Side-chain swaps in a minibinder for an archaeal AAA family ATPase

The target is an AAA family ATPase from Candidatus Woesearchaeota archaeon.

Target sequence: MIIIVTGSVCTGKTTHAKRLVREKKKKGMKYKYIDVTKLILSNKKKVGANFNRKFKTYDVDTDKLNKLLTEQIEEAKKQKISLVIDSHLSHYLPARFVDLCIVTRCSDLKKLKNRLKRRGYSKQKIEDNLEAEIMESCLQDAIAMGHKIKIVDTCK

Starting binder: MSKKEKREALRKALEELARRMLKALRRMVEYYREEGKSPEKAEEFLKRLVEFYGRRFIEAIRKQ

Predicted structure:
Amino acid sequence: MIIIVTGSVCTGKTTHAKRLVREKKKKGMKYKYIDVTKLILSNKKKVGANFNRKFKTYDVDTDKLNKLLTEQIEEAKKQKISLVIDSHLSHYLPARFVDLCIVTRCSDLKKLKNRLKRRGYSKQKIEDNLEAEIMESCLQDAIAMGHKIKIVDTCK
Amino acid sequence: MSKKEKREALRKALEELARRMLKALRRMVEYYREEGKSPEKAEEFLKRLVEFYGRRFIEAIRKQ
Repeated sequence: MIIIVTGSVCTGKTTHAKRLVREKKKKGMKYKYIDVTKLILSNKKKVGANFNRKFKTYDVDTDKLNKLLTEQIEEAKKQKISLVIDSHLSHYLPARFVDLCIVTRCSDLKKLKNRLKRRGYSKQKIEDNLEAEIMESCLQDAIAMGHKIKIVDTCK
Repeated sequence: MSKKEKREALRKALEELARRMLKALRRMVEYYREEGKSPEKAEEFLKRLVEFYGRRFIEAIRKQ
């Protein structure tokens, strides 16, 4: 089973993804957590990764990243292992490779703002992420890609 | 899919987009009220929101 976990920054993607893998493993299921950031850092040239100092993120070639993720998916299928792929970029995977897209949300914008502040982001980056969450841009992008959606509000 | 089923699927998609856009507008109003943002900031965000959802509506129509 291939599960992607996506969502705006600080909406609880990683916490939810890791909890999901832990719960599946407790039930005796073969699940693997994919940290896409770590995967990018281990394959910088292959995915065209460049560090963007302004946003403190890696700019990556989405097509090359999708190829790398598809390879991970194909290998997991051969080993009969399920995946949980954790990234705000993961919903750009073609829907045919993905069984479930979990979109983490934060319905409490004050709580989200505090989370972003605790991460030490600039005022502009905090505003950009709050606006993205207000617009539901991550959710709408995942819907547009044709994914089967489950919404998880981590701020309730 | 029959022609009737395609029309119904489009209607549902546009209705969901409209619901989500309205929700986004309401959240924008609440946020600006709490933060005391200037009218200039409100106009800038509204333009981005309208452009984003407008594109989503057009894409949904074109997929049919």

All structures and binding effects here are inferred by computation rather than observed.

The first trial swaps the binder's Met21 to Glu, Glu30 to Lys, Phe52 to Tyr and Arg56 to Asn. Positions 21 and 30 make no lasting contact, Phe52 rests on the target's Met135, Ser137 and Gln140, and Arg56 grazes its Gln140 and Ala144. True or false: these swaps cost predicted binding. False; it stays about level, and the starting design remains the running best. Tyr52 adds hydrogen bonds to the target's Asp141 and Ser137 backbone, but the other swaps may offset any benefit.

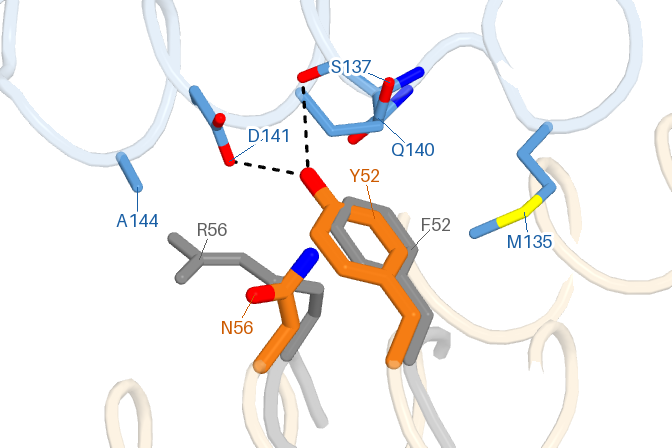
Phe52 to Tyr and Arg56 to Asn near the target's Met135, Ser137, Gln140, Asp141 and Ala144, with old side chains gray, new ones orange and target residues blue. The close-ups each come from a single predicted structure, whose polar contacts are dashed; only those that persist from model to model count as bonds in the text.

Would Arg20 to Glu and Glu35 to Lys help or hurt the predicted interaction? The old residues form salt bridges with the target's Glu136 and Lys113, respectively. They hurt. Glu20 now sits near a like charge and Lys35 loses contact, so the broken charge pairs are the likely cause.

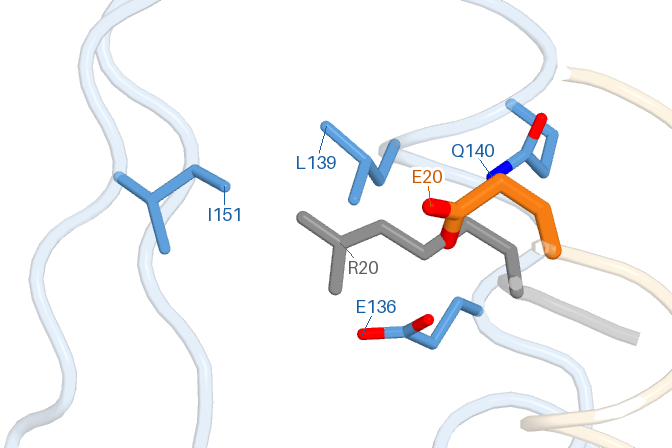
Arg20 to Glu near the target's Glu136, Leu139 and Gln140.

With Phe45 to Ala and Phe52 to Tyr, is the binder predicted to hold less or more avidly? Phe45 lies against the target's Glu131, Ile134 and Met135, and Phe52 against its Met135, Ser137 and Gln140. More avidly, and this becomes the running best. Tyr52 keeps the ring's packing and hydrogen-bonds to Asp141 and nearby target backbone. Ala45 only brushes Glu131, while the binder's Met28 settles onto Ile134, perhaps using the freed room. Neither swap can take sole credit.

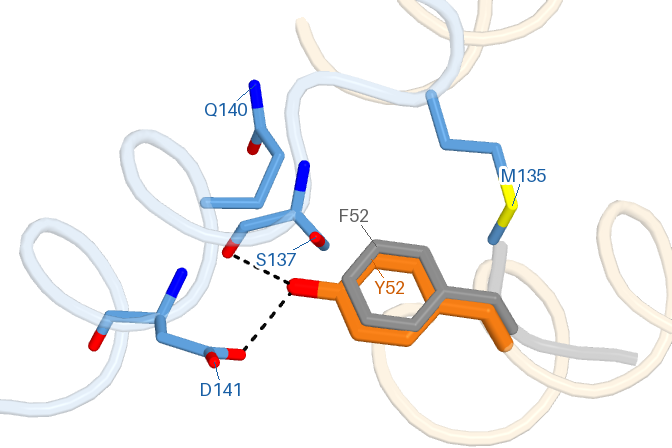
Phe52 to Tyr beside the target's Met135, Ser137, Gln140 and Asp141.

True or false: Met28 to Phe and Arg48 to Thr weaken modelled binding. Met28 touches the target's Ile134 and Met135, and Arg48 pairs with its Glu131. True, by a wide margin. Phe28 scarcely reaches Ile134, and Thr48 meets Met135 but cannot form the salt bridge. A rigid ring may fit poorly where flexible methionine does well.

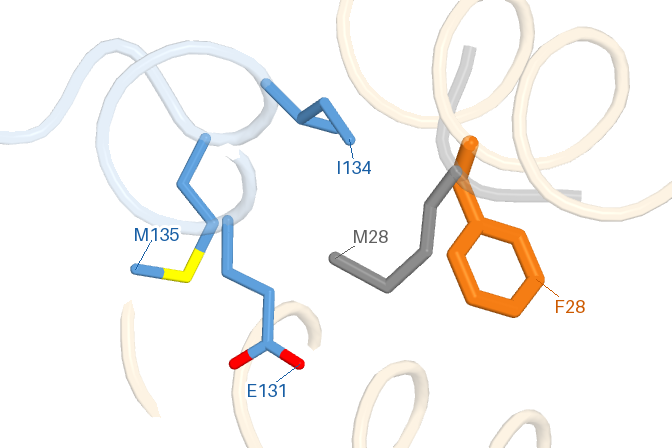
Met28 to Phe by the target's Glu131, Ile134 and Met135.

Would Arg20 to Ile, Lys23 to Glu, Ala45 to Pro and Leu49 to Glu help or hurt? Arg20 and Lys23 both pair with the target's Glu136, Ala45 grazes its Glu131, and Leu49 rests on its Met135. They hurt predicted binding badly. The binder shifts, Ile20 meets the target's Leu139 and Gln140, and the bridges to Glu136 and Glu131 disappear. Proline in a helix and a charge against Met135 probably add to the damage.

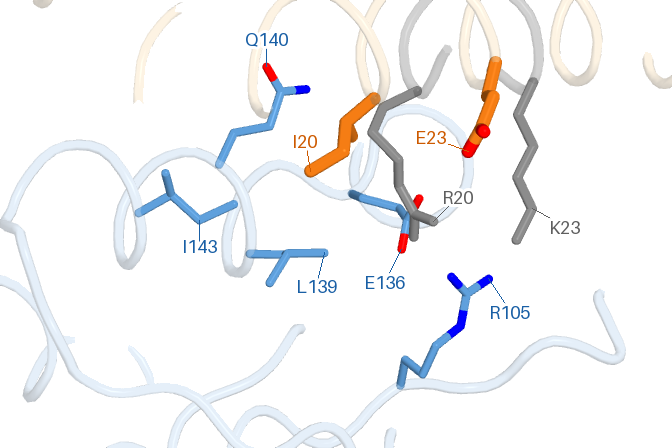
Arg20 to Ile and Lys23 to Glu near the target's Arg105, Glu136, Leu139 and Gln140.

Leu17 only skims the target's Gln140, and Ala45 its Glu131. Should Leu17 to Val and Ala45 to Gln bind less or more avidly than the running best? Far less avidly, the prediction says, with no reliable placement on the target. Such light contacts do not explain a loss this large.

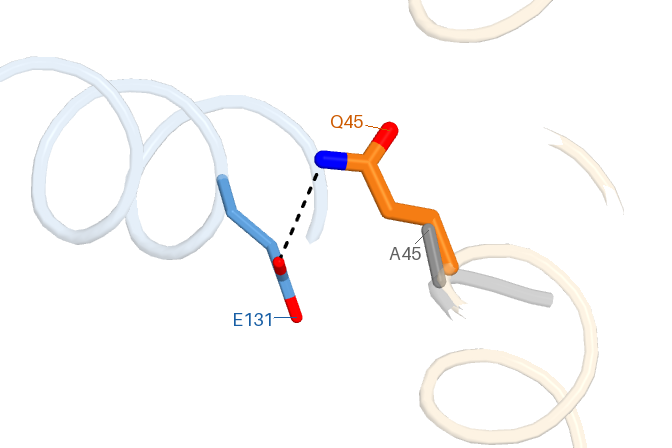
Ala45 to Gln beside the target's Glu131.

True or false: Arg20 to Leu and Arg48 to Thr cost predicted binding. These arginines pair with the target's Glu136 and Glu131, respectively. True, and the loss is large. No dependable complex emerges, plausibly because neither neutral replacement can balance an acidic partner.

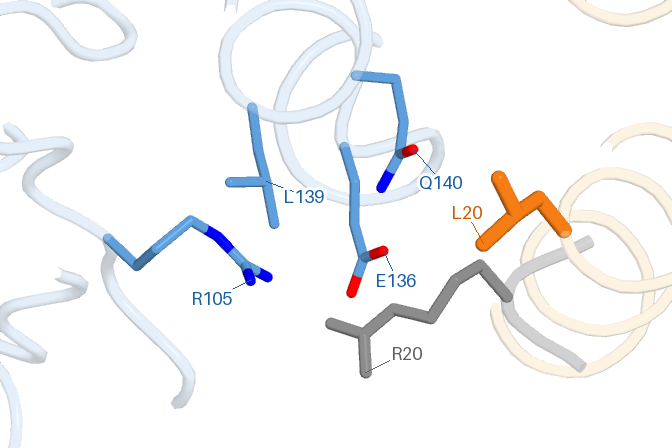
Arg20 to Leu near the target's Arg105, Glu136, Leu139 and Gln140.

Would Leu49 to Ile and Arg56 to Leu help or hurt? Leu49 contacts the target's Met135, while Arg56 now lies against its Ala144 and forms a salt bridge with its Asp141. They help in the model, giving a new running best. Ile49 stays on Met135, and Leu56 packs against the target's Gln140. The bridge seems dispensable, perhaps because the binder's Tyr52 already supplies Asp141 with a partner.

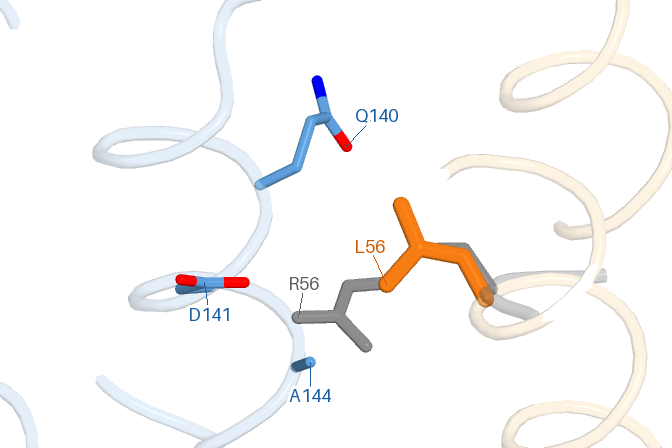
Arg56 to Leu by the target's Gln140, Asp141 and Ala144.

Is binding expected to be less or more avid with Ala24 to Arg, Glu35 to Gln, Arg48 to Glu and Tyr53 to Trp? Ala24 touches the target's Met135, Glu35 and Arg48 pair with its Lys113 and Glu131, and Tyr53 meets its Gln140 and Met135 backbone. Much less avid, and the binder's position becomes uncertain. Glu48 would face a like charge, and the bulkier residues could crowd Met135, but the effects cannot be separated.

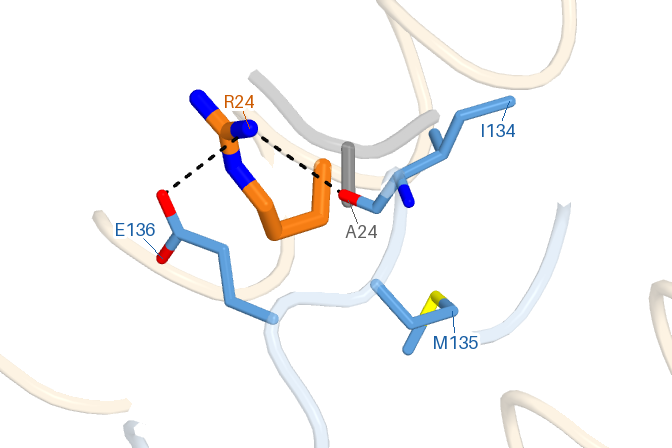
Ala24 to Arg near the target's Ile134, Met135 and Glu136.

True or false: Met28 to Phe and Tyr52 to Thr reduce computed binding. Met28 covers the target's Glu131 and Ile134, while Tyr52 packs and hydrogen-bonds between its Met135 and Asp141. True, sharply, leaving no trustworthy arrangement. Threonine has a hydroxyl but probably lacks tyrosine's reach, and Phe28 again accompanies a large loss.

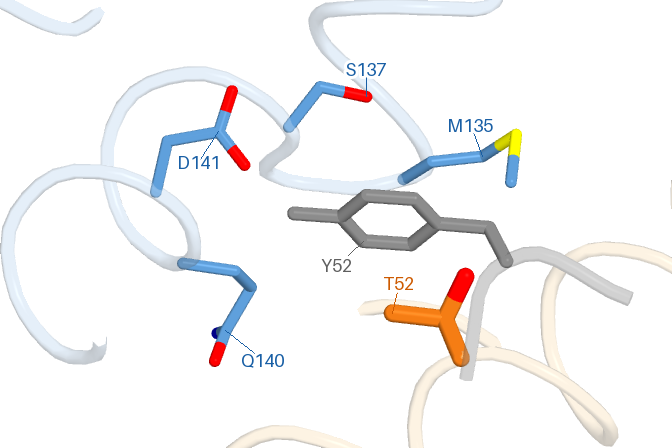
Tyr52 to Thr by the target's Met135, Ser137, Gln140 and Asp141.

Would Arg27 to Phe, Met28 to Val, Arg48 to Val and Leu56 to Gln help or hurt? On the target, Arg27 bonds to the Ser107 backbone near Arg105, Met28 touches Glu131 and Ile134, Arg48 pairs with Glu131, and Leu56 meets Gln140. They hurt greatly, and no convincing complex is predicted. The valines are suspects, since they would give up both reach and a salt bridge around Glu131.

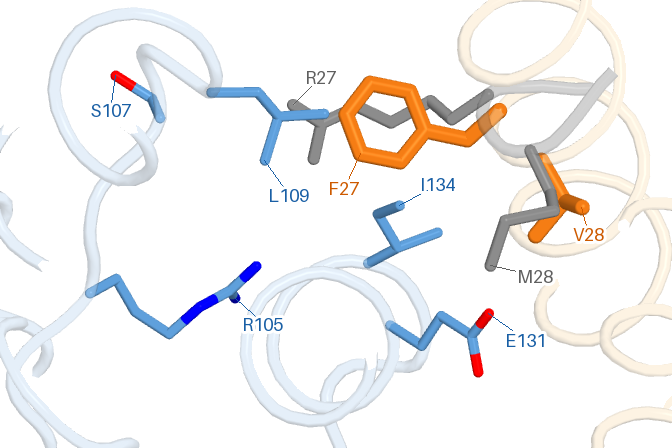
Arg27 to Phe and Met28 to Val near the target's Arg105, Ser107, Glu131 and Ile134.

Do Arg20 to Asn, Ala24 to Met, Met28 to Val and Glu35 to Tyr make predicted binding less or more avid? Arg20 and Glu35 pair with the target's Glu136 and Lys113, while Ala24 and Met28 line its Met135, Ile134 and Glu131. Far less avid, and the model cannot place the binder with confidence. Removing those charge pairs while reshaping the packing between them is probably too disruptive.

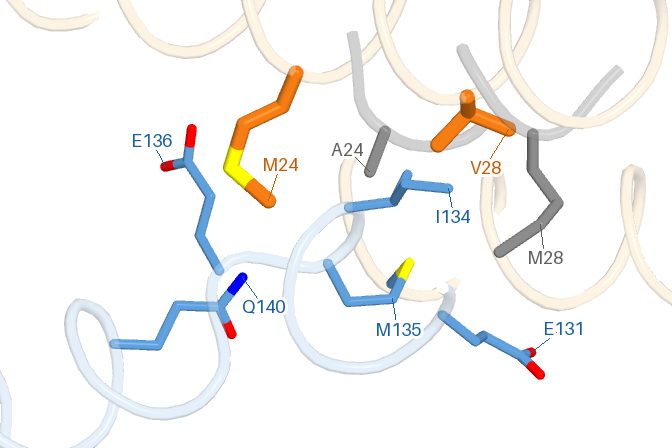
Ala24 to Met and Met28 to Val by the target's Glu131, Ile134, Met135 and Glu136.

True or false: Lys37 to Gly and Tyr52 to Thr cost modelled binding. Lys37, in the binder's loop, pairs with the target's Glu127, and Tyr52 spans its Met135 to Asp141. True, heavily, with no credible binding position. Thr52 is common to this loss and an earlier one, which points to the missing ring, though glycine also removes a charge and may loosen the loop.

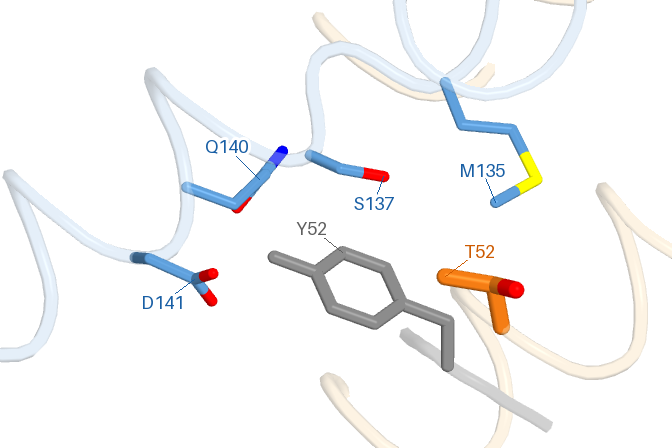
Tyr52 to Thr next to the target's Met135, Ser137, Gln140 and Asp141.

Would Met21 to Glu, Arg27 to Thr, Val29 to Glu and Phe57 to Arg help or hurt? Only Arg27 has a steady target contact, bonding to the Ser107 backbone close to the positive Arg105. They help predicted binding and enter the running best. Thr27 rests on the target's Ile134, and the binder's Tyr31 leaves that residue and gains a hydrogen bond to the target's Lys113. Relief of charge repulsion is a plausible reason, though the other swaps, still out of contact, may contribute.

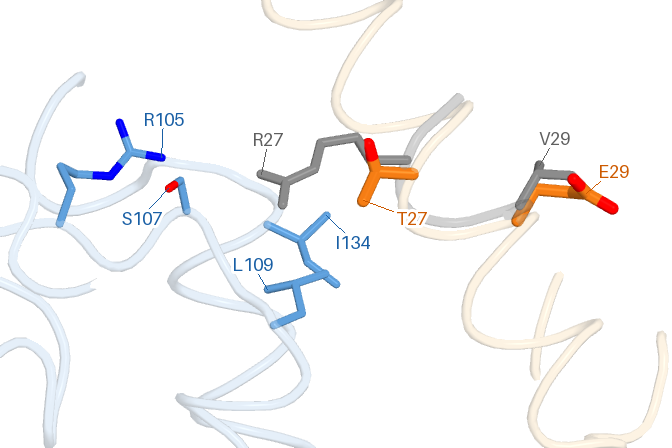
Arg27 to Thr and Val29 to Glu, with the target's Arg105, Ser107, Leu109 and Ile134.

Tyr32 brushes the target's Glu127, and Tyr52 bonds to its Asp141 and Ser137. Should Tyr32 to Arg and Tyr52 to Leu bind less or more avidly? Much less avidly, as modelled. Arg32 gains a salt bridge with the target's Glu131, and Leu52 still touches Met135 and Ser137, but the hydrogen bonds from position 52 vanish, as does the bond from Tyr31 to Lys113. Nonpolar packing alone seems a poor substitute for Tyr52.

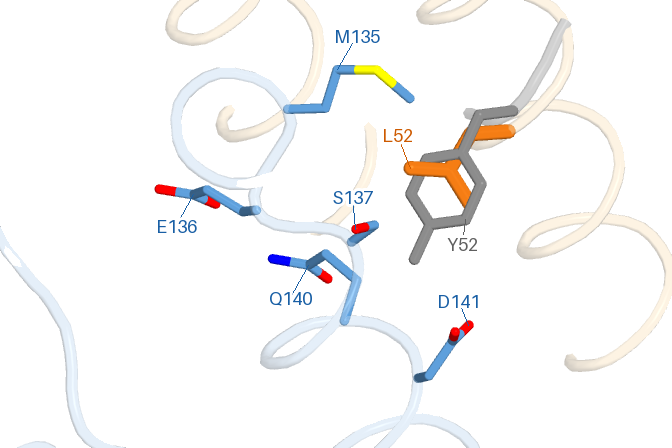
Tyr52 to Leu beside the target's Met135, Ser137, Gln140 and Asp141.

True or false: Ala45 to Phe and Ile49 to Thr lower expected binding. Ala45 grazes the target's Glu131, and Ile49 lies on its Met135. True, it falls. Phe45 packs against both target residues and Thr49 still touches Met135, so added contact is no guarantee of gain. Smaller, more polar threonine may cover methionine less well, or the ring may crowd its neighbours.

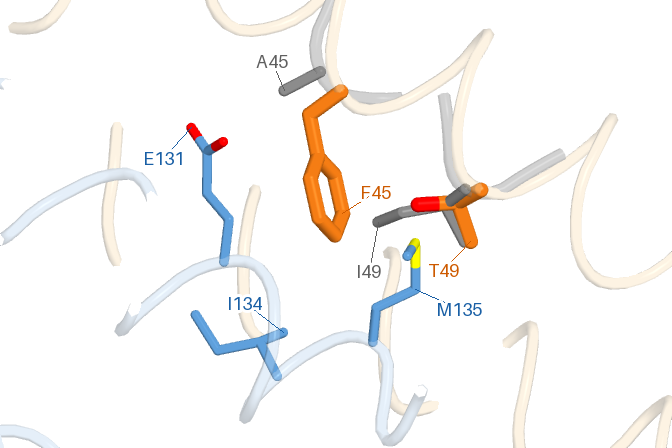
Ala45 to Phe and Ile49 to Thr by the target's Glu131, Ile134 and Met135.

Would Arg20 to Lys and Ala24 to Val help or hurt? Arg20 pairs with the target's Glu136, and Ala24 lightly touches its Ile134 and Met135. They hurt the predicted interaction. Lys20 keeps the bridge and Val24 presses on Met135 and Glu136, but the binder's Tyr31 loses the target's Lys113 and Leu130 while regaining Ile134. Extra bulk at position 24 may nudge the helix out of place.

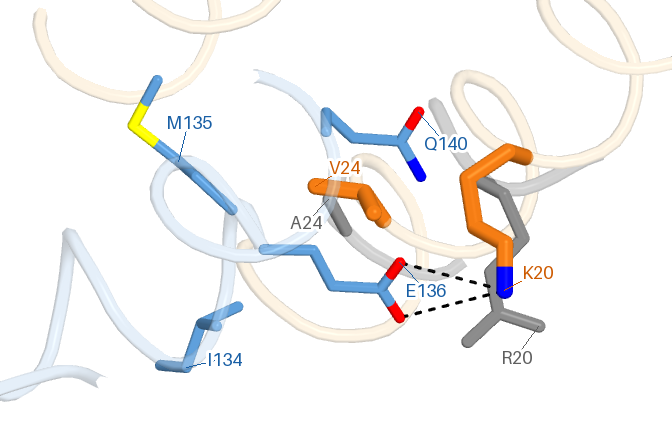
Arg20 to Lys and Ala24 to Val near the target's Ile134, Met135 and Glu136.

Are Ala24 to His and Leu56 to Phe predicted to bind less or more avidly? Ala24 skims the target's Ile134 and Met135, and Leu56 rests on its Gln140. Far less avidly. His24 hydrogen-bonds to the target's Glu136, but Phe56 makes no lasting contact, and the binder's Tyr52 and Tyr31 lose their bonds to the target's Ser137 and Lys113. The larger side chains probably disturb the surrounding fit.

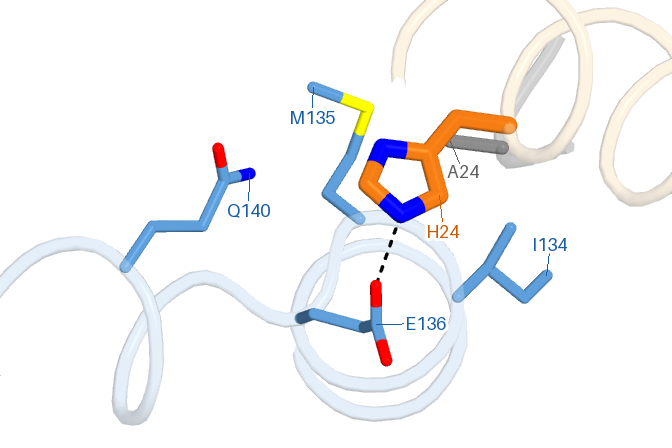
Ala24 to His by the target's Ile134, Met135, Glu136 and Gln140.

The best design overall carries Met21 to Glu, Arg27 to Thr, Val29 to Glu, Phe45 to Ala, Leu49 to Ile, Phe52 to Tyr, Arg56 to Leu and Phe57 to Arg. It is predicted to bind far better than the start, with a confidently modelled interface.

Final binder: MSKKEKREALRKALEELARRELKALRTMEEYYREEGKSPEKAEEALKRIVEYYGRLRIEAIRKQ

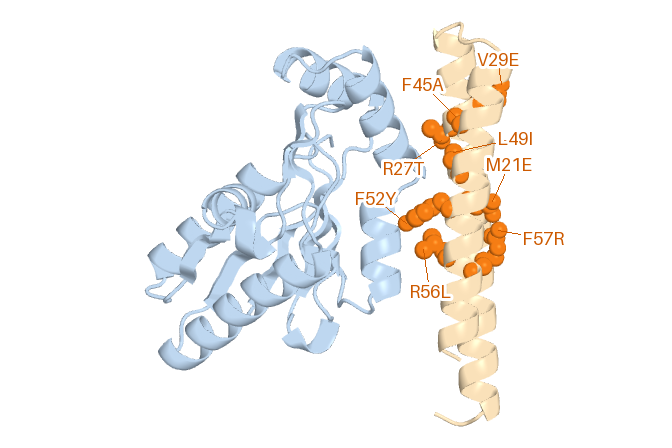
The whole final complex, with the target pale blue, the binder pale orange and side chains that differ from the start as orange spheres.

For this target, the predictions favor nonpolar cover over its Ile134 and Met135, supplied by the binder's Met28 and Ile49, with small residues at 24 and 45 and a compact, uncharged Thr27. They favor tyrosine at 52, whose ring packs while its hydroxyl reaches toward the target's Asp141, with the binder's Tyr53 and Leu56 against the target's Gln140. Around this centre, the binder's Arg20, Arg48 and Glu35 complement the target's Glu136, Glu131 and Lys113, and its Tyr31 bonds to the target's Lys113 and Glu127.

The predictions disfavor removing or reversing those charges, enlarging position 24, replacing Met28 with Phe or Val, shortening Tyr52, and putting polar residues at 49. Since swaps always come in groups, these preferences are inferences, firmest where different combinations agree.